The target was an HMA (heavy-metal-associated) domain-containing protein from Gemmatimonadota, possibly a single domain of it. Its site was largely helical, with several acidic side chains and some adjoining loops.

Target sequence: MEQVKFKIEGMTCHHCVHAVTSRLAKTPGVKVEDVQIGSATIMRDPALATIDQIEEAIADEGYTASVR

The binder was an antibody Fv, starting as: VH: EVQLVESGAEVKKPGASVKVSCKASGYTFTDFAMHWVRQAPGQRLEWMGWIAGNGGNTKYSQKFQDRVTITRDTSASTAYMELSSLRSEDTAIYYCARAGLVRSGGYLRPRASLLAYWGQGTLVTVSS VL: QSALTQPASVSGSPGQSITISCTGTSSLMGRRRYLSWFQQHPGKAPKLMLYDASERPSGVSSRFSGSKSGNTASLTISGLQAEDEADYYCSSRGRGNAVVFGGGTKLTVL

Folding the sequences together gives this model.
């Protein structure tokens, strides 16, 4: 497992935090450590969860993620 | 089995609004985004917007953003598209489409931009 | 006028192979744009035939194949059959997760 930090654009409210947290928690190989307005910190298993897959999971909720 | 069943055909006058429903079954409704796409007679498919599964965030086509509202009732597993200030050129079939899954890394993963399952379409006719 | 350009029509005879092109800008044809193809018979909803340029969903015949090179994607139908006569649309992921459709191609089987 390795830690990754994301910047998240379009995330403006506490409801958004819950949506991103819930989506990431359902993503195989990802453990959510912290989600705040504009950012997320996660642990990933590189064999199960690529950076692209995690960014796509966040995109599924209508936001844009990039690695910090 | 995933099913998307849309409401029945509608006839409207210019200036009115229409609200089309899309009742979903066979899956957990909030796990997947829902899109709305229209097609005027003899014309191409035209994306109108979508609503995200978990948080219900919406995005709209620039063409429609001033007139379209996409909503949902999660307790009824139903998505809605409302188009206001109707014109004759809004005569079209309106489809709902659910996001799909892709296989990646040995897992099935949601892909919000993949329009994998479609409703049967709702004809909306706008005439004087 | 679409940002993804397809020929208006294509025709072929039973048993032949045909190819339908879809051309766009680099912003619509690049990484993470997830080029898809849809088949639509008259009076029916579109059906997903290919995603990620070349991947077939379960239940789609291997006669349908796809590729993408540079800013052009291609849908190839081998062993053309009468039931392949339909409209075909490409799509990609646009800005802000918009879905962009090509203008469509009418395939006629002669």
């Amino acid at each position: 497992m390795e830690q990754v930090k994301f910047k998240i654009e379009g995330m403006t409210c506490h409801h958004c935090v819950h949506a991103v947290t819930s989506r990431l928690a359902k993503t195989p190989g990802v453990k959510v450590e912290d989600v705040q307005i504009g950012s997320a910190t996660i642990m990933r298993d590189p064999a199960l969860a690529t950076i692209d897959q995690i960014e796509e999971a966040i995109a599924d909720e209508g936001y844009t993620a990039s690695v910090r | 089995e995933v099913q998307l069943v849309e409401s029945g055909a509608e006839v409207k006058k210019p200036g009115a609004s229409v609200k089309v429903s899309c009742k979903a079954s066979g899956y957990t409704f909030t796990d997947f985004a829902m899109h709305w796409v229209r097609q005027a007679p003899g014309q191409r498919l035209e994306w109108m917007g979508w609503i995200a599964g978990n948080g219900g965030n919406t995005k709209y086509s620039q063409k429609f953003q001033d007139r379209v509202t996409i909503t949902r009732d999660t307790s009824a597993s139903t998505a809605y598209m409302e188009l206001s200030s109707l014109r004759s050129e809004d005569t079209a079939i309106y489809y709902c489409a659910r996001a799909g899954l892709v296989r990646s890394g040995g897992y099935l993963r949601p892909r919000a931009s993949l329009l994998a399952y479609w409703g049967q379409g709702t004809l909306v006719t706008v005439s004087s | 006028q679409s940002a993804l350009t397809q020929p208006a029509s294509v025709s072929g005879s039973p048993g032949q192979s045909i190819t339908i092109s879809c051309t766009g800008t680099s912003s619509l044809m690049g990484r993470r744009r997830y080029l898809s193809w849809f088949q639509q018979h008259p009076g029916k909803a579109p059906k997903l035939m290919l995603y990620d340029a070349s991947e077939r969903p379960s239940g789609v015949s291997s006669r349908f194949s796809g590729s993408k090179s540079g800013n052009t994607a291609s849908l190839t139908i081998s062993g053309l059959q009468a039931e392949d006569e339909a409209d075909y649309y490409c799509s990609s992921r646009g800005r802000g997760n918009a879905v962009v459709f090509g203008g469509g191609t009418k395939l006629t089987v002669l």

Residues were numbered sequentially along each chain, not by an antibody scheme. All structures were predicted, and every outcome came from comparing computed interfaces, not from measurement.

The first candidate had proline in place of light-chain Arg93, which had formed a salt bridge with target Glu56. This was predicted to weaken binding greatly. The antibody could not be placed reliably, so lost charge and a distorted loop both remained possible causes.

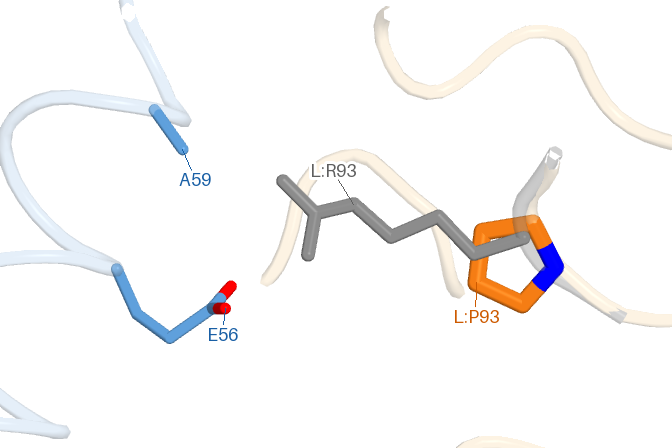
Light-chain Arg93 (old side chain, gray) and proline (new, orange), overlaid on the earlier pose, with target Glu56 and Ala59 (blue). These views use one predicted model apiece and draw its polar contacts as dashes; the text goes by what most predictions agree on, which may be fewer bonds.

Next came proline in place of heavy-chain Ala112, which had rested against target Asp60 and hydrogen-bonded to it through the backbone. The modelled interaction got much weaker, and no dependable complex emerged. Proline lacks an amide hydrogen and restricts the backbone, either of which could have spoiled that bond.

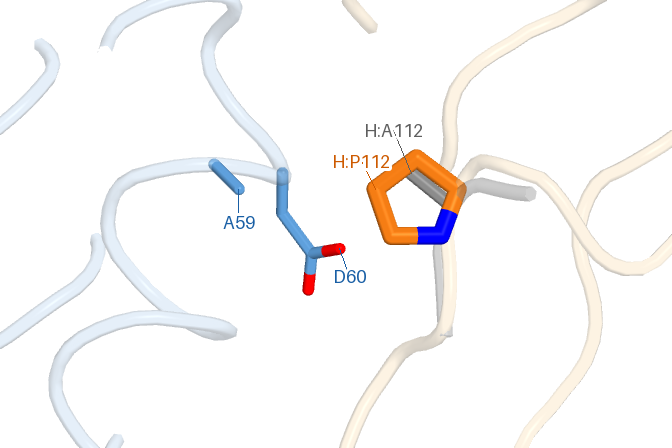
Proline in place of heavy-chain Ala112, on the earlier pose, with target Ala59 and Asp60.

Glycine in place of heavy-chain Tyr107 changed a residue lying against target Pro28 and Leu48. The mutation was expected to reduce affinity. Glycine made no lasting contact, probably leaving this hydrophobic patch uncovered.

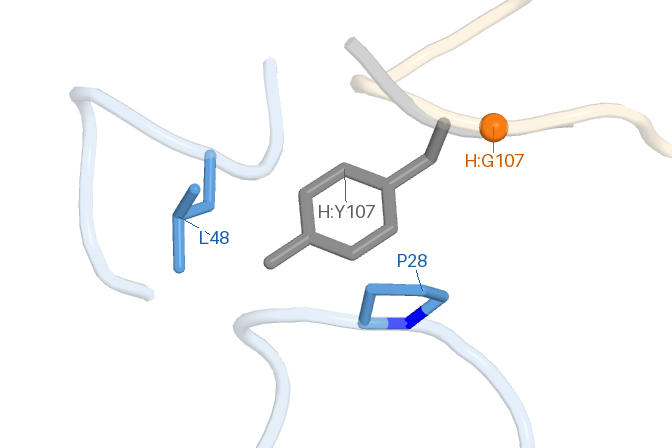
Glycine in place of heavy-chain Tyr107, with target Pro28 and Leu48.

Another candidate carried tyrosine in place of light-chain Arg32, a salt-bridge partner of target Asp52 and Glu55. Binding was predicted to weaken. Tyrosine found no steady partner and the antibody shifted, suggesting that the positive charge had helped to position it.

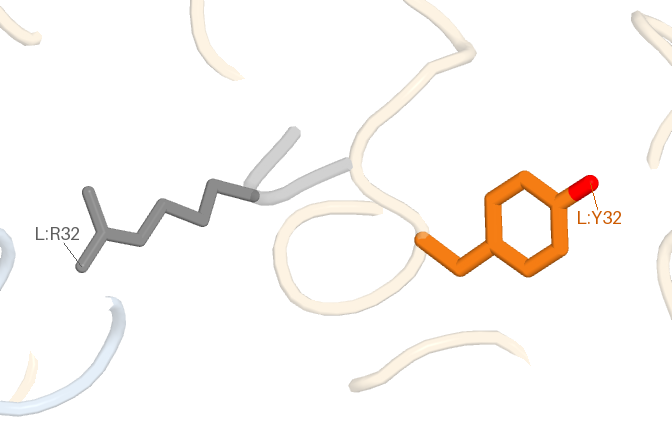
Tyrosine in place of light-chain Arg32, with the old binder laid onto the new pose.

Phenylalanine was tried in place of heavy-chain Asn57, which had hydrogen-bonded to the backbone of target Glu61. A large drop in affinity was expected. The pose was uncertain, but a phenyl ring could not supply that bond and may have been too bulky.

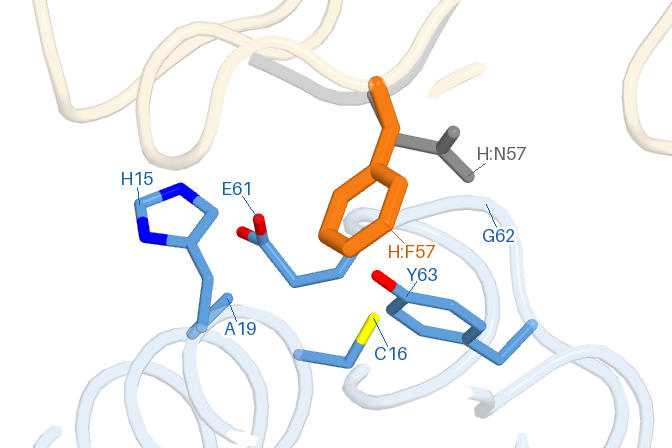
Phenylalanine in place of heavy-chain Asn57, on the earlier pose, with target Glu61, Gly62 and Tyr63.

Leucine went in place of heavy-chain Asn54, which had hydrogen-bonded to target Ser22 and Lys26 and touched Glu61. The modelled interaction got stronger, and the mutation was kept. Leucine settled against target His18 and Ala19. Covering this helical surface probably repaid more than exposed hydrogen bonds, for which water competes.

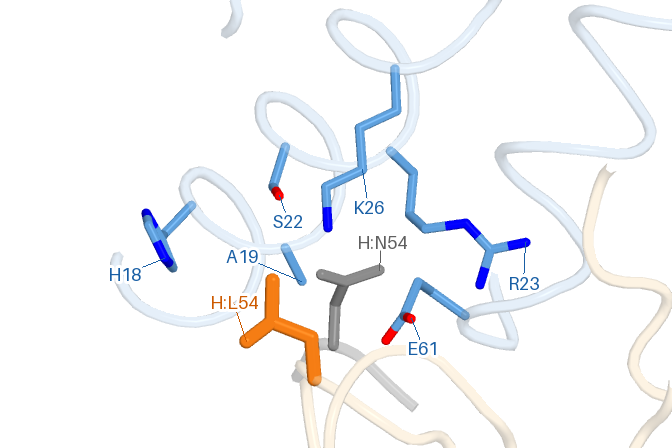
Leucine in place of heavy-chain Asn54, with target His18, Ala19, Ser22 and Lys26.

Lysine in place of light-chain Arg31 altered a salt-bridge partner of target Asp52. Predicted affinity was about unchanged, and arginine stayed. Lysine held no regular contact, while light-chain Arg32 gained one with target Glu56, so the bridge appeared dispensable or compensated.

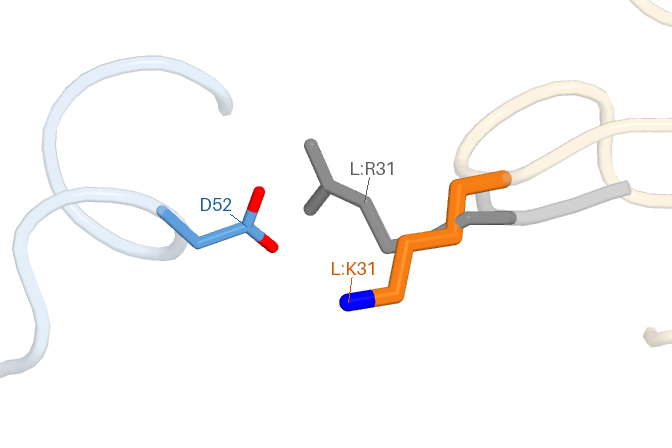
Lysine in place of light-chain Arg31, with target Asp52.

Lysine was also tried in place of heavy-chain Arg109, which paired with target Asp60 in the best design so far. This was predicted to weaken binding sharply. The antibody shifted, and lysine had no stable partner. Charge alone seemed insufficient without arginine's reach and broad hydrogen-bonding group.

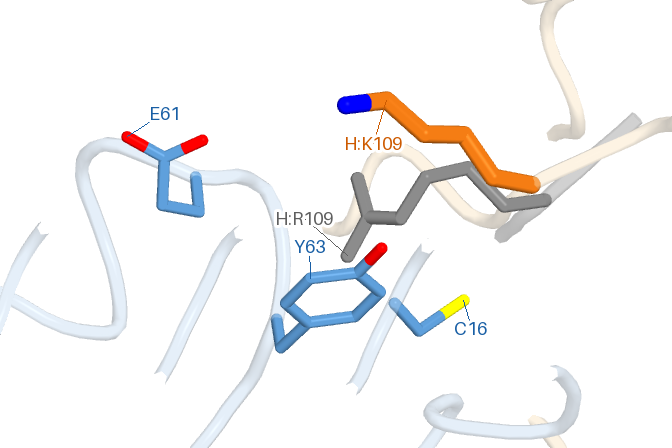
Lysine in place of heavy-chain Arg109, the old binder laid onto the new pose, with target Cys16, Glu61 and Tyr63.

One candidate combined phenylalanine in place of heavy-chain Lys59 with leucine in place of heavy-chain Arg109. The old residues had bonded to the target's Gly62 backbone and Asp60, respectively. The modelled interaction got far weaker. Leucine touched target Pro28, phenylalanine engaged nothing consistently, and bonds to target Glu61 and Asp52 disappeared elsewhere. Lost polar contacts were a likely cause, though neither mutation could be blamed alone.

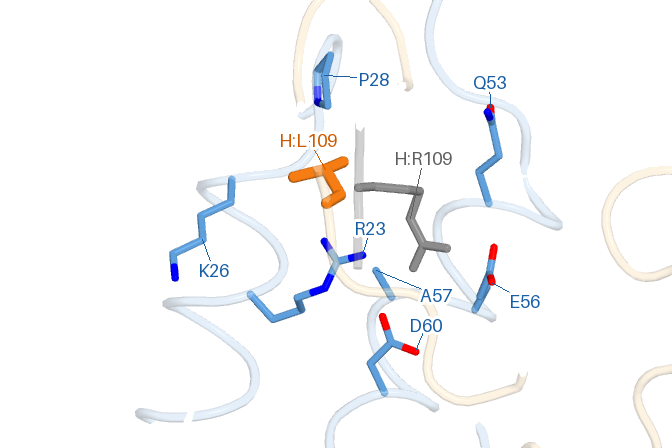
Leucine in place of heavy-chain Arg109, with target Pro28, Glu56 and Asp60.

Serine in place of heavy-chain Gly55 added a side chain where only the backbone had bonded to target Glu61. It was expected to enhance affinity and was carried forward. Serine kept that bond, added hydrogen bonds to Glu61's backbone and side chain, and nestled against target Glu61 and Tyr63. These gains apparently outweighed bonds lost elsewhere to target Asp60 and Glu55.

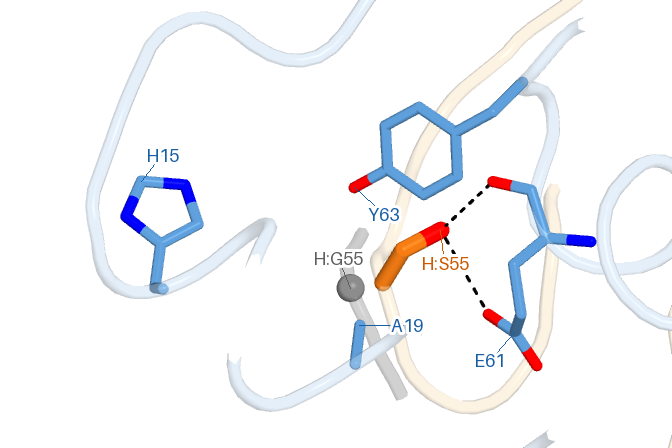
Serine in place of heavy-chain Gly55, with target Glu61 and Tyr63.

Asparagine then returned in place of heavy-chain Leu54, which by now touched target Ala19 and made a backbone hydrogen bond to target Glu61. Binding was predicted to weaken. Asparagine bonded to target Ser22, Lys26 and Glu61, but these extra bonds seemingly did not repay the cost of stripping water from a polar group.

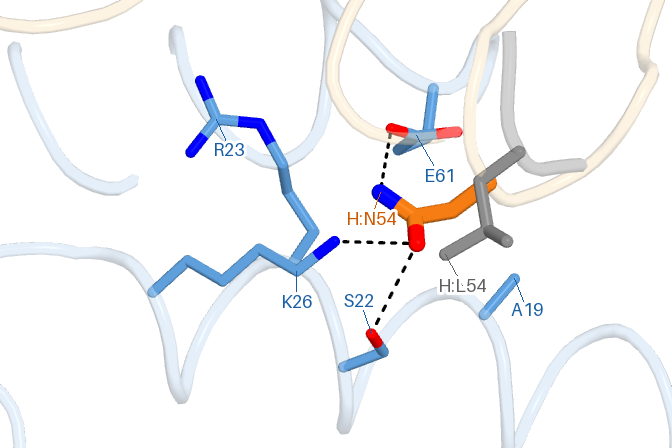
Asparagine in place of heavy-chain Leu54, with target Ala19, Ser22, Lys26 and Glu61.

Tyrosine in place of light-chain Asn97 enlarged a residue that was only grazing target Ala59 and Asp60. This was expected to reduce affinity. The ring lay against Ala59, and heavy-chain Tyr107 lost target Leu48, but other contacts were gained, leaving no clear explanation.

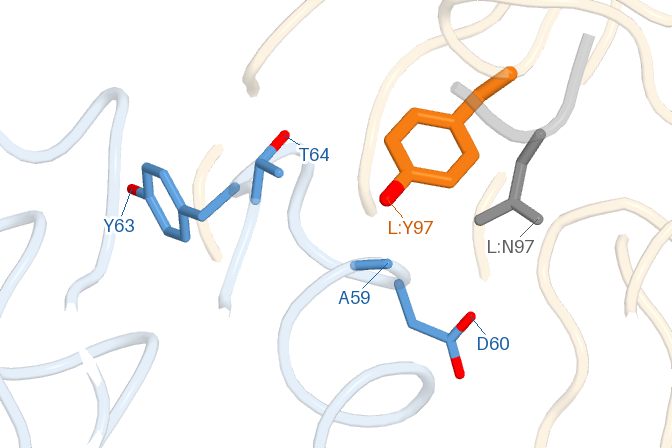
Tyrosine in place of light-chain Asn97, with target Ala59 and Asp60.

Two heavy-chain mutations came together: leucine in place of Gly53, which brushed target Glu61, and alanine in place of Pro110, which brushed target Arg23 and Asp60. The modelled interaction became much weaker. Leucine made no persistent contact, and alanine scarcely reached Asp60. Glycine and proline often set loop shape, so either change may have acted through the backbone.

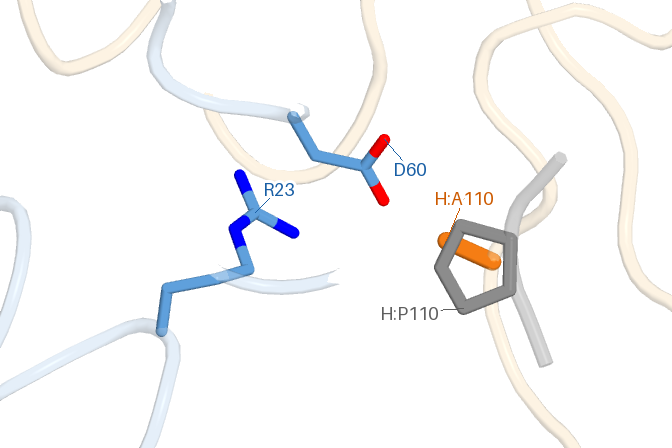
Alanine in place of heavy-chain Pro110, with target Arg23 and Asp60.

Arginine was put in place of heavy-chain Ala52, which sat against target Glu61. Affinity was expected to fall steeply, and no trustworthy pose was found. Despite the nearby negative charge, there was probably too little room for arginine.

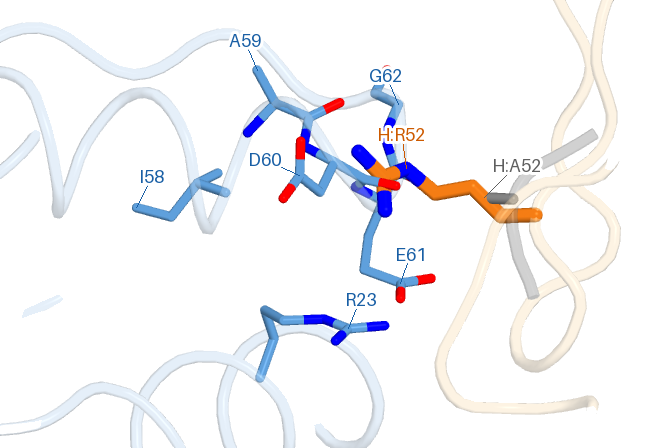
Arginine in place of heavy-chain Ala52, on the earlier pose, with target Asp60, Glu61 and Gly62.

Threonine went in place of light-chain Arg93, by then only skimming target Glu56 and Ala59. Predicted binding held about level, and the mutation was not adopted. Threonine had no steady contact, so the charge seemed unnecessary here. Proline's earlier effect may therefore have reflected backbone strain, although the surrounding design had since changed.

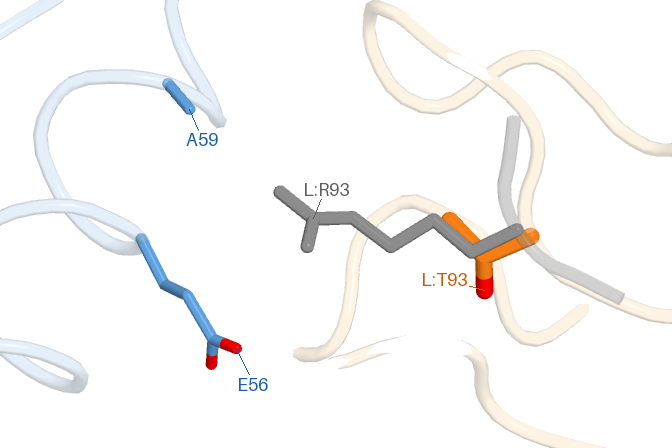
Threonine in place of light-chain Arg93, with target Glu56 and Ala59.

The next candidate had asparagine in place of heavy-chain Leu54 and phenylalanine in place of heavy-chain Ser55, a pair that had contacted target Ala19, Glu61 and Tyr63. It was predicted to weaken binding severely. The antibody took a different pose, with both backbones bonding to target Glu9 and the ring against target Lys7 and Glu9. Since asparagine alone had cost less, phenylalanine probably added to the damage by crowding serine's niche.

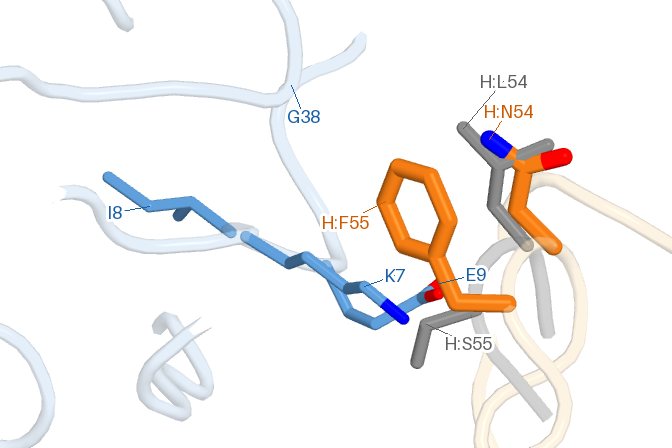
Asparagine and phenylalanine in place of heavy-chain Leu54 and Ser55, the old binder laid onto the new pose, with target Lys7 and Glu9.

Isoleucine in place of heavy-chain Leu54 was paired with histidine in place of heavy-chain Ser104. Leucine had contacted target Ala19 and Glu61, and serine had hydrogen-bonded to target Gln53. The modelled interaction got stronger, and both mutations were retained. Isoleucine fitted against target Ala19, Ser22, Arg23 and Glu61, its backbone bonding to His15 and Glu61. Histidine kept the Gln53 bond, leaned on target Pro28 and bonded to the backbone of target Leu48. Heavy-chain Arg109 and Arg111 gained salt bridges to target Glu56, while some other contacts with Leu48 and Glu56 lapsed. Fuller packing plausibly helped, but the two contributions could not be separated.

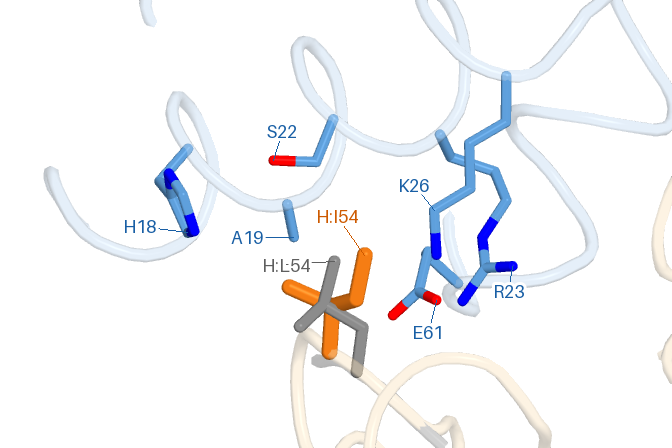
Isoleucine in place of heavy-chain Leu54, with target Ala19, Ser22, Arg23 and Glu61.

Asparagines were tried in place of heavy-chain Gly53, marginally touching target Arg23 and Glu61, and heavy-chain Ser55, engaged with target Glu61 and Tyr63. Together they were expected to reduce affinity greatly. No reliable complex was obtained, perhaps because this turn could not accommodate one or both larger residues.

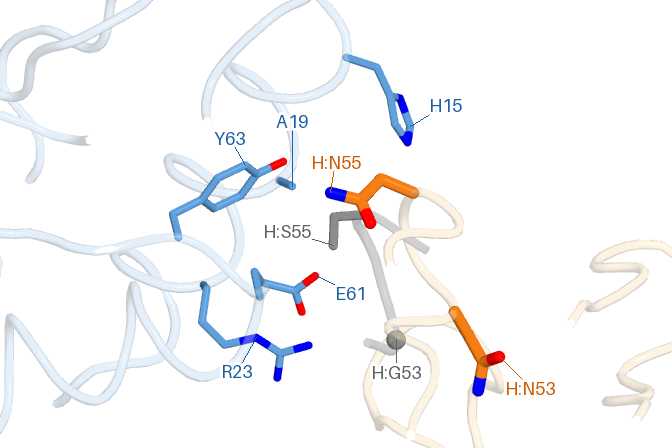
Asparagines in place of heavy-chain Gly53 and Ser55, on the earlier pose, with target Arg23, Glu61 and Tyr63.

The best design overall carried three heavy-chain mutations: isoleucine in place of Asn54, serine in place of Gly55 and histidine in place of Ser104. Its interface was modelled with confidence, and its predicted binding was far stronger than at the start.

Final sequence: VH: EVQLVESGAEVKKPGASVKVSCKASGYTFTDFAMHWVRQAPGQRLEWMGWIAGISGNTKYSQKFQDRVTITRDTSASTAYMELSSLRSEDTAIYYCARAGLVRHGGYLRPRASLLAYWGQGTLVTVSS VL: QSALTQPASVSGSPGQSITISCTGTSSLMGRRRYLSWFQQHPGKAPKLMLYDASERPSGVSSRFSGSKSGNTASLTISGLQAEDEADYYCSSRGRGNAVVFGGGTKLTVL

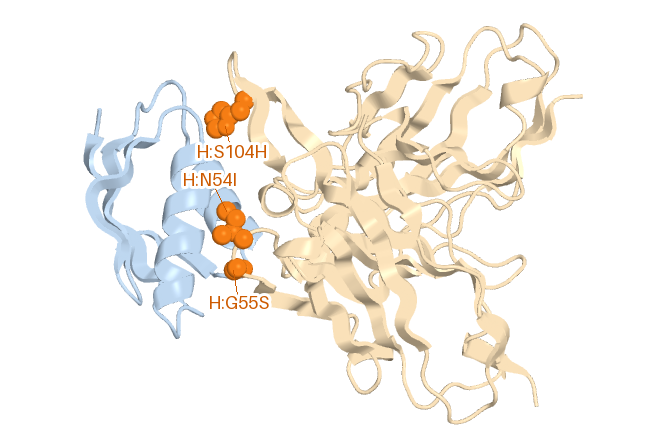
The final complex, with the target pale blue, the binder pale orange and the changed side chains as orange spheres.

For this target, the predictions favored a branched hydrophobic residue at heavy-chain position 54, against the helix around target Ala19, and a small hydrogen-bonding one at heavy-chain 55, beside target Glu61 and Tyr63. Nearby, they favored keeping heavy-chain Ala52 small and Asn57 polar. Target Pro28 suited rings, with heavy-chain Tyr107 better supported than His104, which was never tested alone. The acidic helix suited arginine at heavy-chain 109 and light-chain 32, along with the backbone bond from heavy-chain Ala112. The changes to avoid were bulk at heavy-chain 52, 55 and 57 or light-chain 97, proline at heavy-chain 112 or light-chain 93, and, less certainly, replacement of heavy-chain Gly53 or Pro110.